Q: The target is a bacterial Smr/MutS family protein: MVPEPIELEINGTLDLHMFHPKEVKSVVLEYIEAALEKDVFDLRIVHGKGVGNLRRTVHSVLKSHPAVVSFKLGGAGGGSWGATLVRISPPDSSRSD

The starting minibinder is: NEEEEEEDKKLSKRQKEDLEYFVKKLFEKTGLSKNTLIKMAIIFEKHGKKKRFYFYLHQAKTLAKKGISDENFLINFEAILKQ

A: All structures and outcomes here are a model's predictions, unverified by measurement.

Q: Binder Phe55 packs on target Ile10, Tyr31 and Ala34, while His58 touches Leu14 and hydrogen-bonds to Asp15's backbone. What is expected from phenylalanine 55 to alanine with histidine 58 to lysine?

A: Probably greatly diminished binding, with no reliable pose. Alanine may leave a hydrophobic patch uncovered, though lysine could share the blame. The starting design remains the template.

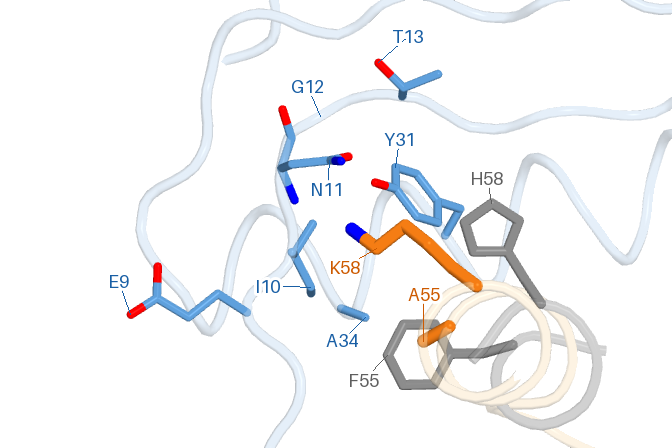
Phenylalanine 55 to alanine and histidine 58 to lysine, overlaid on the earlier pose near target Ile10 and Tyr31, with old side chains gray, new ones orange and target residues blue. Only one of the repeated predictions is pictured each time, with dashes for its possible hydrogen bonds; only those that persist from model to model count as bonds in the text.

Q: Are arginine 52 to lysine and phenylalanine 55 to leucine bad news? Binder Arg52 forms salt bridges with target Glu33 and Glu37; Phe55 covers that hydrophobic patch.

A: No, the prediction is neutral, and the template stays. Lysine keeps the Glu37 bridge, and leucine packs on target Leu8, Glu30 and Tyr31. Preserving charge and hydrophobic bulk apparently suffices.

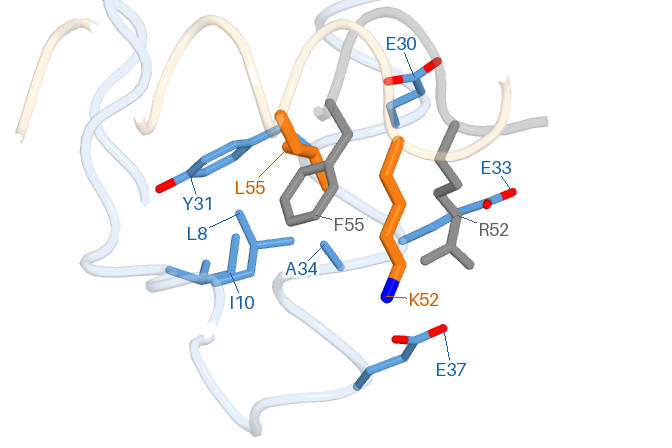
Arginine 52 to lysine and phenylalanine 55 to leucine, near target Leu8, Tyr31 and Glu37.

Q: Would tyrosine 54 to histidine with phenylalanine 55 to arginine hurt the grip? Beside Phe55's patch, binder Tyr54 lies across target Phe19, Glu23, Ser26, Val27 and Glu30.

A: Yes, predicted binding weakens sharply, and no pose is dependable. A smaller polar ring and a charge probably suit these partly hydrophobic surfaces poorly.

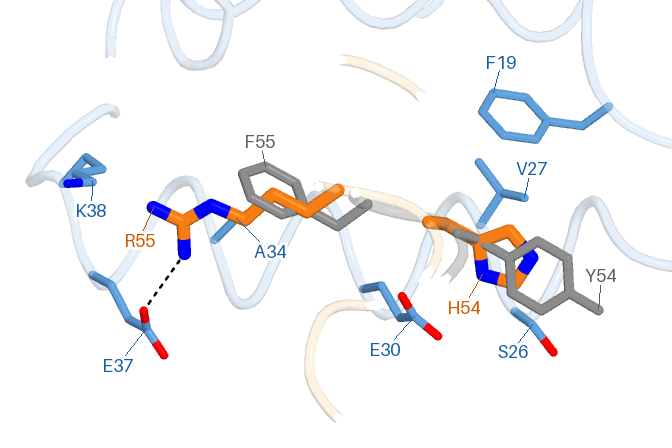
Tyrosine 54 to histidine and phenylalanine 55 to arginine, near target Phe19, Val27 and Glu30.

Q: What should follow from tyrosine 21 to phenylalanine, lysine 25 to glutamate and threonine 62 to aspartate? Binder Tyr21 grazes target Met18 and His20, Lys25 grazes Met18, and Thr62 packs on Leu8.

A: Probably diminished binding, with an uncertain pose. The added negative charges may be unwelcome against this acidic face.

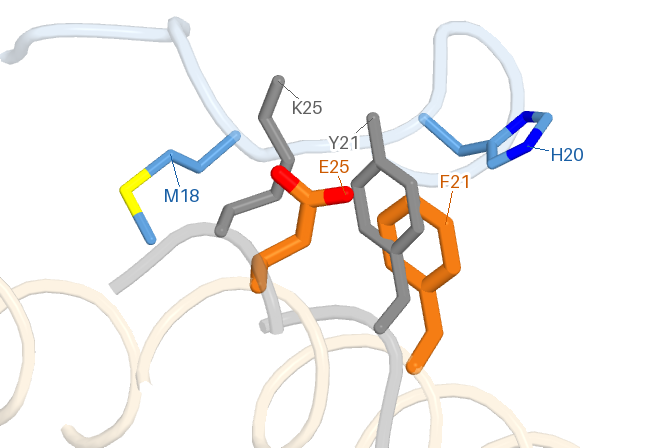
Tyrosine 21 to phenylalanine and lysine 25 to glutamate, beside target Met18 and His20.

Q: Are histidine 58 to tyrosine, threonine 62 to valine and alanine 79 to tyrosine bad news? Binder His58 meets target Leu14 and Asp15, Thr62 meets Leu8, and Ala79 has no steady contact.

A: No, good news: predicted binding rises, and this becomes the template. Tyr58 hydrogen-bonds to the backbone of target Thr13 and Asp15 and packs on Leu14, Asp15, Phe19 and Tyr31. Val62 touches Glu9, and Tyr79 reaches Pro5. The larger rings plausibly cover more surface, although no edit can be credited alone.

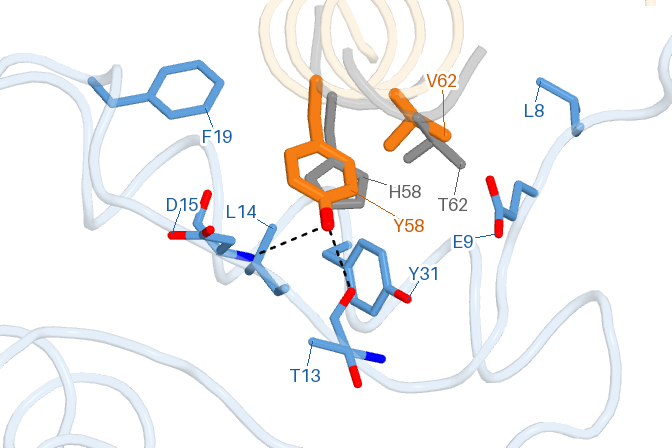
Histidine 58 to tyrosine and threonine 62 to valine, near target Glu9, Thr13, Asp15 and Phe19.

Q: Would glutamine 59 to methionine with lysine 61 to threonine hurt? Binder Gln59 touches target Leu8 and bonds to Glu9's backbone; Lys61 engages Asp15, His17 and Met18.

A: No, modelled binding holds steady, so the template stays. The polar bonds vanish, but Met59 keeps Leu8 and Thr61 keeps Met18. Binder Phe22 and Lys25 gain packing on target Met18, perhaps compensating.

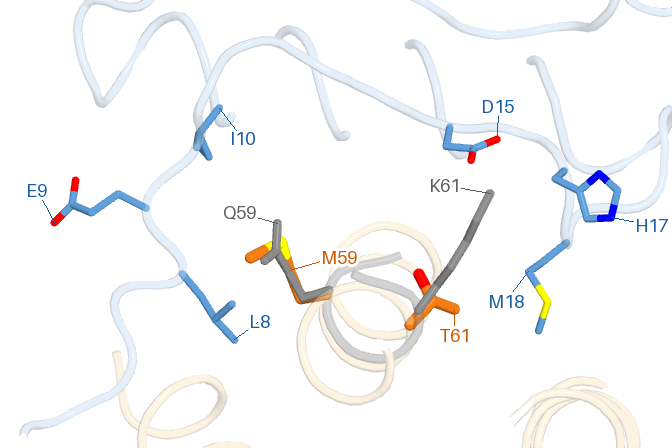
Glutamine 59 to methionine and lysine 61 to threonine, near target Leu8, Asp15 and Met18.

Q: What is expected from phenylalanine 22 to methionine, valine 62 to tyrosine and tyrosine 79 to asparagine? The old residues pack on target Phe19, Glu9 and Pro5, respectively.

A: Probably much weaker binding, without a credible pose. Losing the rings may cost packing, and tyrosine may crowd position 62.

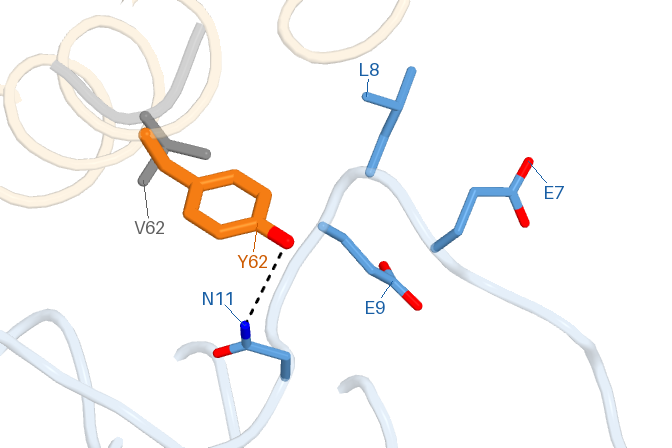
Valine 62 to tyrosine, near target Leu8 and Glu9.

Q: Is lysine 51 to isoleucine with tyrosine 79 to phenylalanine bad news? Binder Lys51 brushes target Glu30, and Tyr79 rests on Pro5.

A: Yes, predicted binding suffers badly and the pose is unreliable. The lost charge or hydroxyl could matter, but these modest contacts hardly explain it.

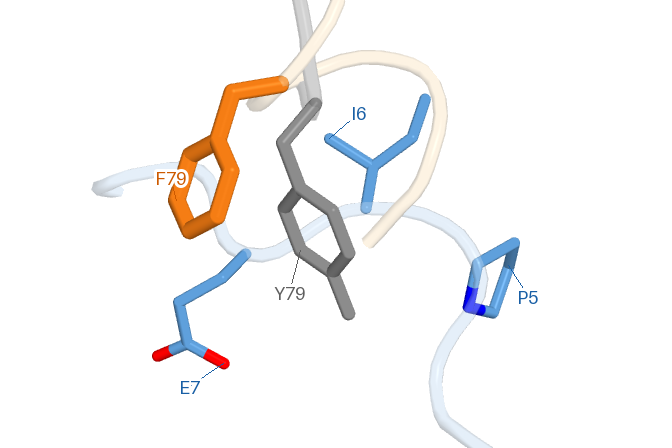
Tyrosine 79 to phenylalanine, near target Pro5 and Glu7.

Q: Would phenylalanine 53 to leucine with phenylalanine 55 to tyrosine loosen the grip? Both old residues make backbone hydrogen bonds to target Glu30, and Phe55 packs on Leu8, Ile10, Tyr31 and Ala34.

A: Yes, the model expects weaker binding. Leu53 loses its bond, Tyr55 loses target Leu8 and Tyr31, and binder Tyr58 loses its bond to Asp15. A hydroxyl in the hydrophobic patch may unsettle the helix.

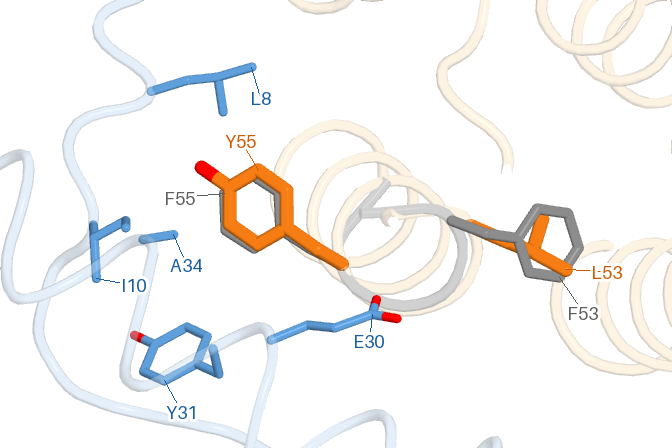
Phenylalanine 53 to leucine and phenylalanine 55 to tyrosine, near target Ile10, Glu30 and Tyr31.

Q: What should lysine 66 to leucine with asparagine 76 to phenylalanine do? Both old residues touch target Ile6, and Asn76 hydrogen-bonds to its backbone.

A: Probably diminish binding greatly; no convincing pose emerges. Phenylalanine cannot supply that hydrogen bond, which may contribute.

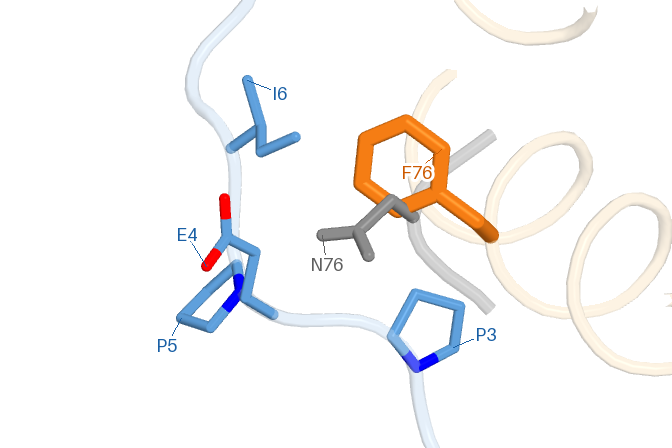
Asparagine 76 to phenylalanine, beside target Pro5 and Ile6.

Q: Are lysine 25 to glutamate, leucine 63 to methionine and glutamine 83 to phenylalanine bad news? Binder Lys25 skims target Met18, Leu63 packs on Ile6, and Gln83 on Leu8.

A: Yes, computed binding falls steeply, with no trustworthy pose. Glutamate at 25 again accompanies a loss, suggesting an unsuitable charge, but it is never tested alone.

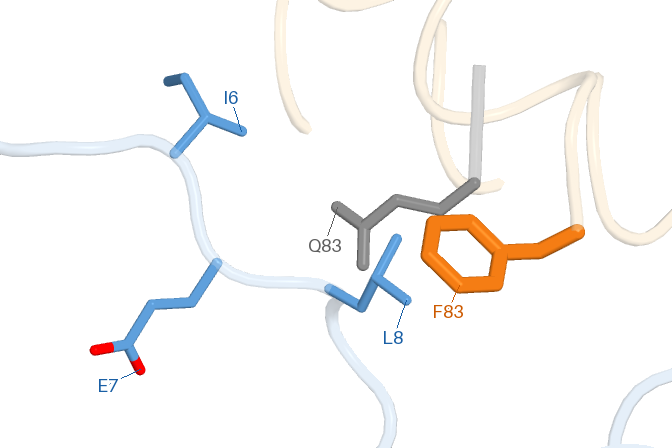
Glutamine 83 to phenylalanine, near target Ile6 and Leu8.

Q: Would arginine 52 to tryptophan with tyrosine 56 to arginine hurt? Binder Arg52 touches target Ala34 and pairs with Glu37; Tyr56 just grazes Leu8.

A: Yes, binding is predicted to weaken. Trp52 packs on target Glu30, Glu33 and Ala34, while Arg56 finds no steady partner. The extra packing probably fails to replace the salt bridge.

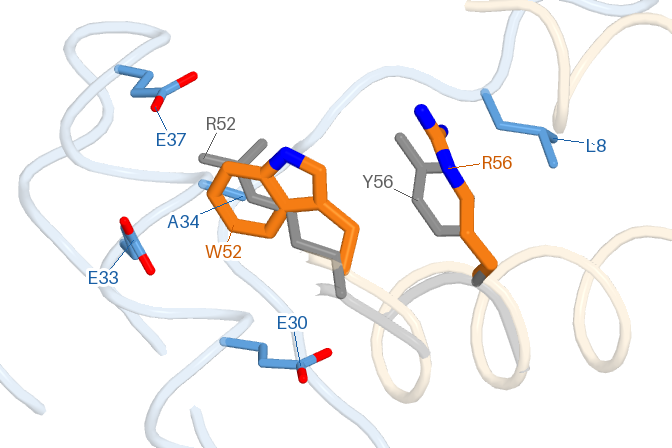
Arginine 52 to tryptophan and tyrosine 56 to arginine, near target Leu8, Glu33 and Glu37.

Q: What is expected from arginine 52 to lysine with valine 62 to lysine? Binder Arg52 meets target Ala34 and Glu37, and Val62 packs on Glu9.

A: Probably far weaker binding. Lys52 keeps the Glu37 bridge, while Lys62 scarcely reaches Glu9. Since lysine at 52 was tolerated earlier, suspicion falls on 62, which may need a compact, uncharged side chain.

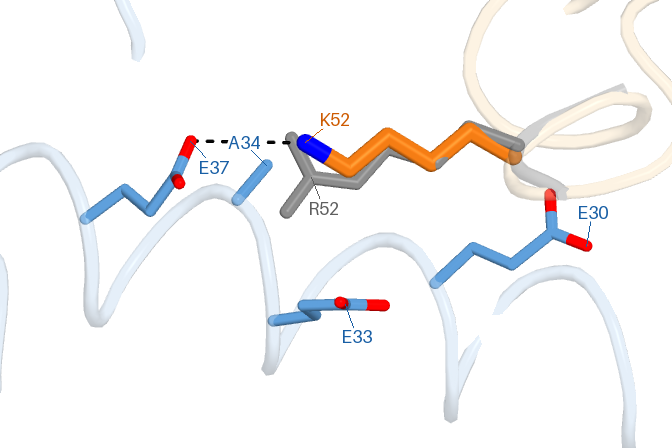
Arginine 52 to lysine, near target Glu33 and Glu37.

Q: Is arginine 14 to lysine with lysine 65 to glutamate bad news? Binder Arg14 grazes target Lys22, and Lys65 has no steady contact.

A: No, good news: predicted binding rises greatly, making this the template. Lys14 forms a salt bridge with target Glu23, and Glu65 brushes Asn11. Binder Tyr21 gains packing on target Met18 and Phe19, and Phe22 on Met18. The second helix seems better seated, though either edit could be responsible.

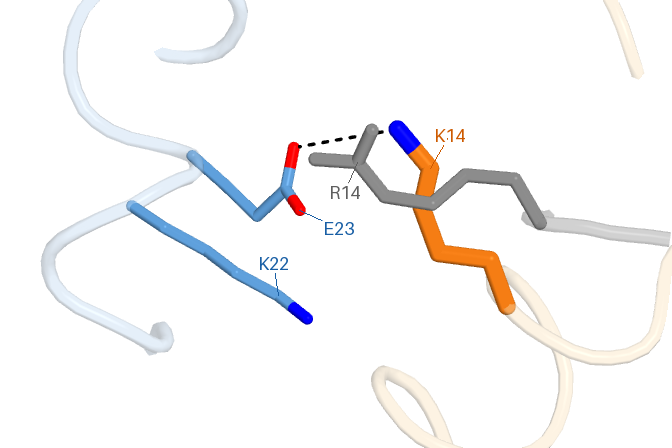
Arginine 14 to lysine, beside target Lys22 and Glu23.

Q: Would lysine 25 to tyrosine with lysine 29 to arginine hurt? Both lysines pack on target Met18, and Lys29 pairs with Asp15.

A: Yes, modelled binding weakens markedly. Tyr25 keeps Met18, but Arg29 makes no lasting contact, and binder Tyr21 leaves target Met18 and Phe19. The bulkier replacements may displace this helix.

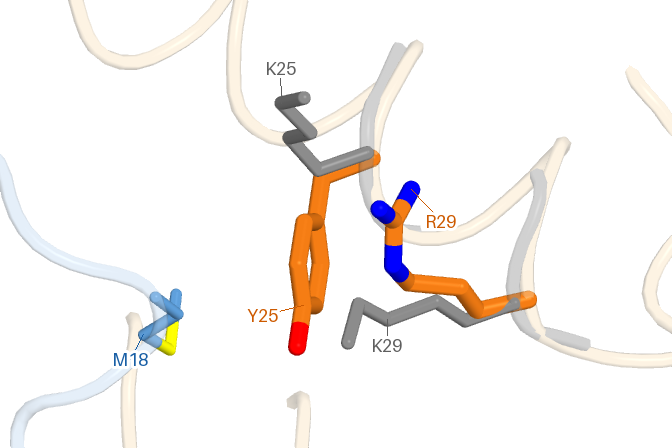
Lysine 25 to tyrosine and lysine 29 to arginine near target Met18, with the old binder overlaid on the new pose.

Q: What should follow from lysine 14 to tyrosine, tyrosine 54 to glycine and tyrosine 58 to lysine? Binder Lys14 and Tyr54 bond to target Glu23, both tyrosines pack on Phe19, and Tyr58 bonds to the backbone of Thr13 and Asp15.

A: Probably greatly diminished binding, with no dependable pose. Removing the central rings and a salt bridge likely strips away too much.

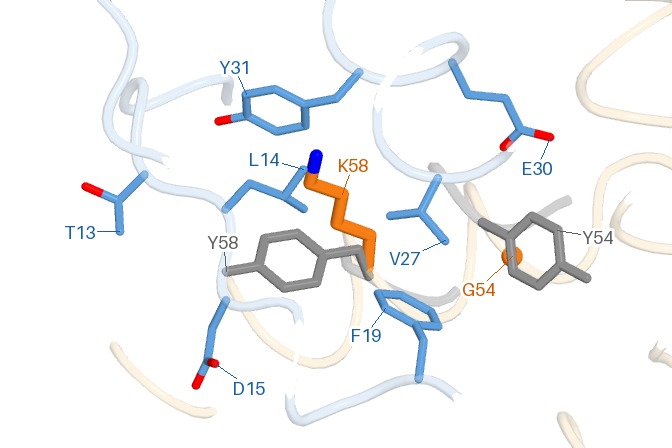
Tyrosine 54 to glycine and tyrosine 58 to lysine, overlaid on the earlier pose near target Asp15, Phe19 and Val27.

Q: Are leucine 26 to arginine, tyrosine 54 to proline and tyrosine 58 to phenylalanine bad news? Binder Leu26 packs on target Met18, Tyr54's backbone bonds to Glu30, and Tyr58 bonds to Thr13 and Asp15.

A: Yes, predicted binding suffers severely and the pose is doubtful. Proline lacks a backbone hydrogen-bond donor, phenylalanine lacks the hydroxyl, and arginine puts charge against Met18; any could contribute.

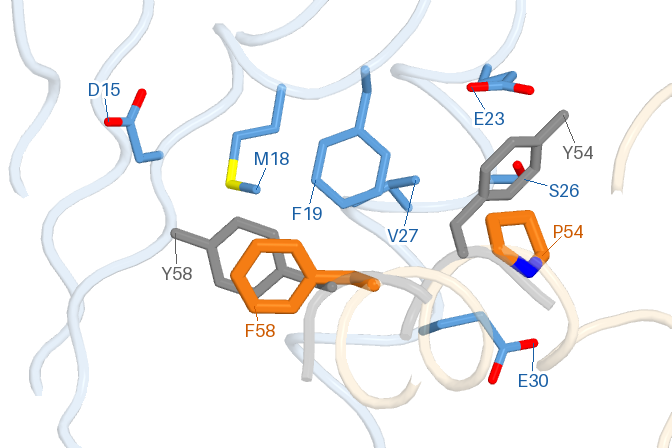
Tyrosine 54 to proline and tyrosine 58 to phenylalanine, near target Asp15, Phe19 and Glu30.

Q: Which design is best overall?

A: The one combining histidine 58 to tyrosine, threonine 62 to valine, alanine 79 to tyrosine, arginine 14 to lysine and lysine 65 to glutamate. Its predicted binding far exceeds the start's, with a confidently modelled interface.

Its sequence is: NEEEEEEDKKLSKKQKEDLEYFVKKLFEKTGLSKNTLIKMAIIFEKHGKKKRFYFYLYQAKVLAEKGISDENFLINFEYILKQ

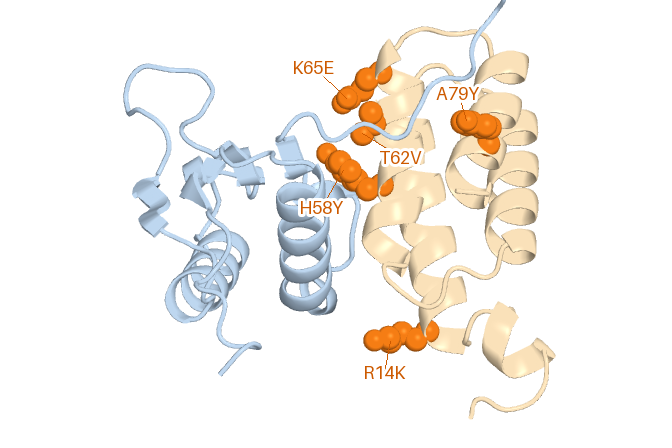
The final complex, with the target pale blue, the binder pale orange and changed side chains as orange spheres.

Q: What does this target want from a binder?

A: The predictions favor a hydrophobic centre on the binder's fourth helix: tyrosine at 54 over target Phe19 and Val27, phenylalanine or leucine at 55 against Tyr31, and tyrosine at 58 reaching the backbone of Thr13 and Asp15. Backbone bonds from binder positions 53 to 55 hold target Glu30.

On one flank, binder Tyr21, Phe22 and Leu26 cover target Met18; on the other, Asn76 bonds to Ile6's backbone and Tyr79 rests on Pro5. Positive side chains at binder positions 14, 29 and 52 pair with target Glu23, Asp15 and Glu37.

Although edits always came in groups, the predictions argue against replacing the central tyrosines, tiny or polar residues at 55, bulk or charge at 62, glutamate at 25, and trading those salt bridges for larger side chains.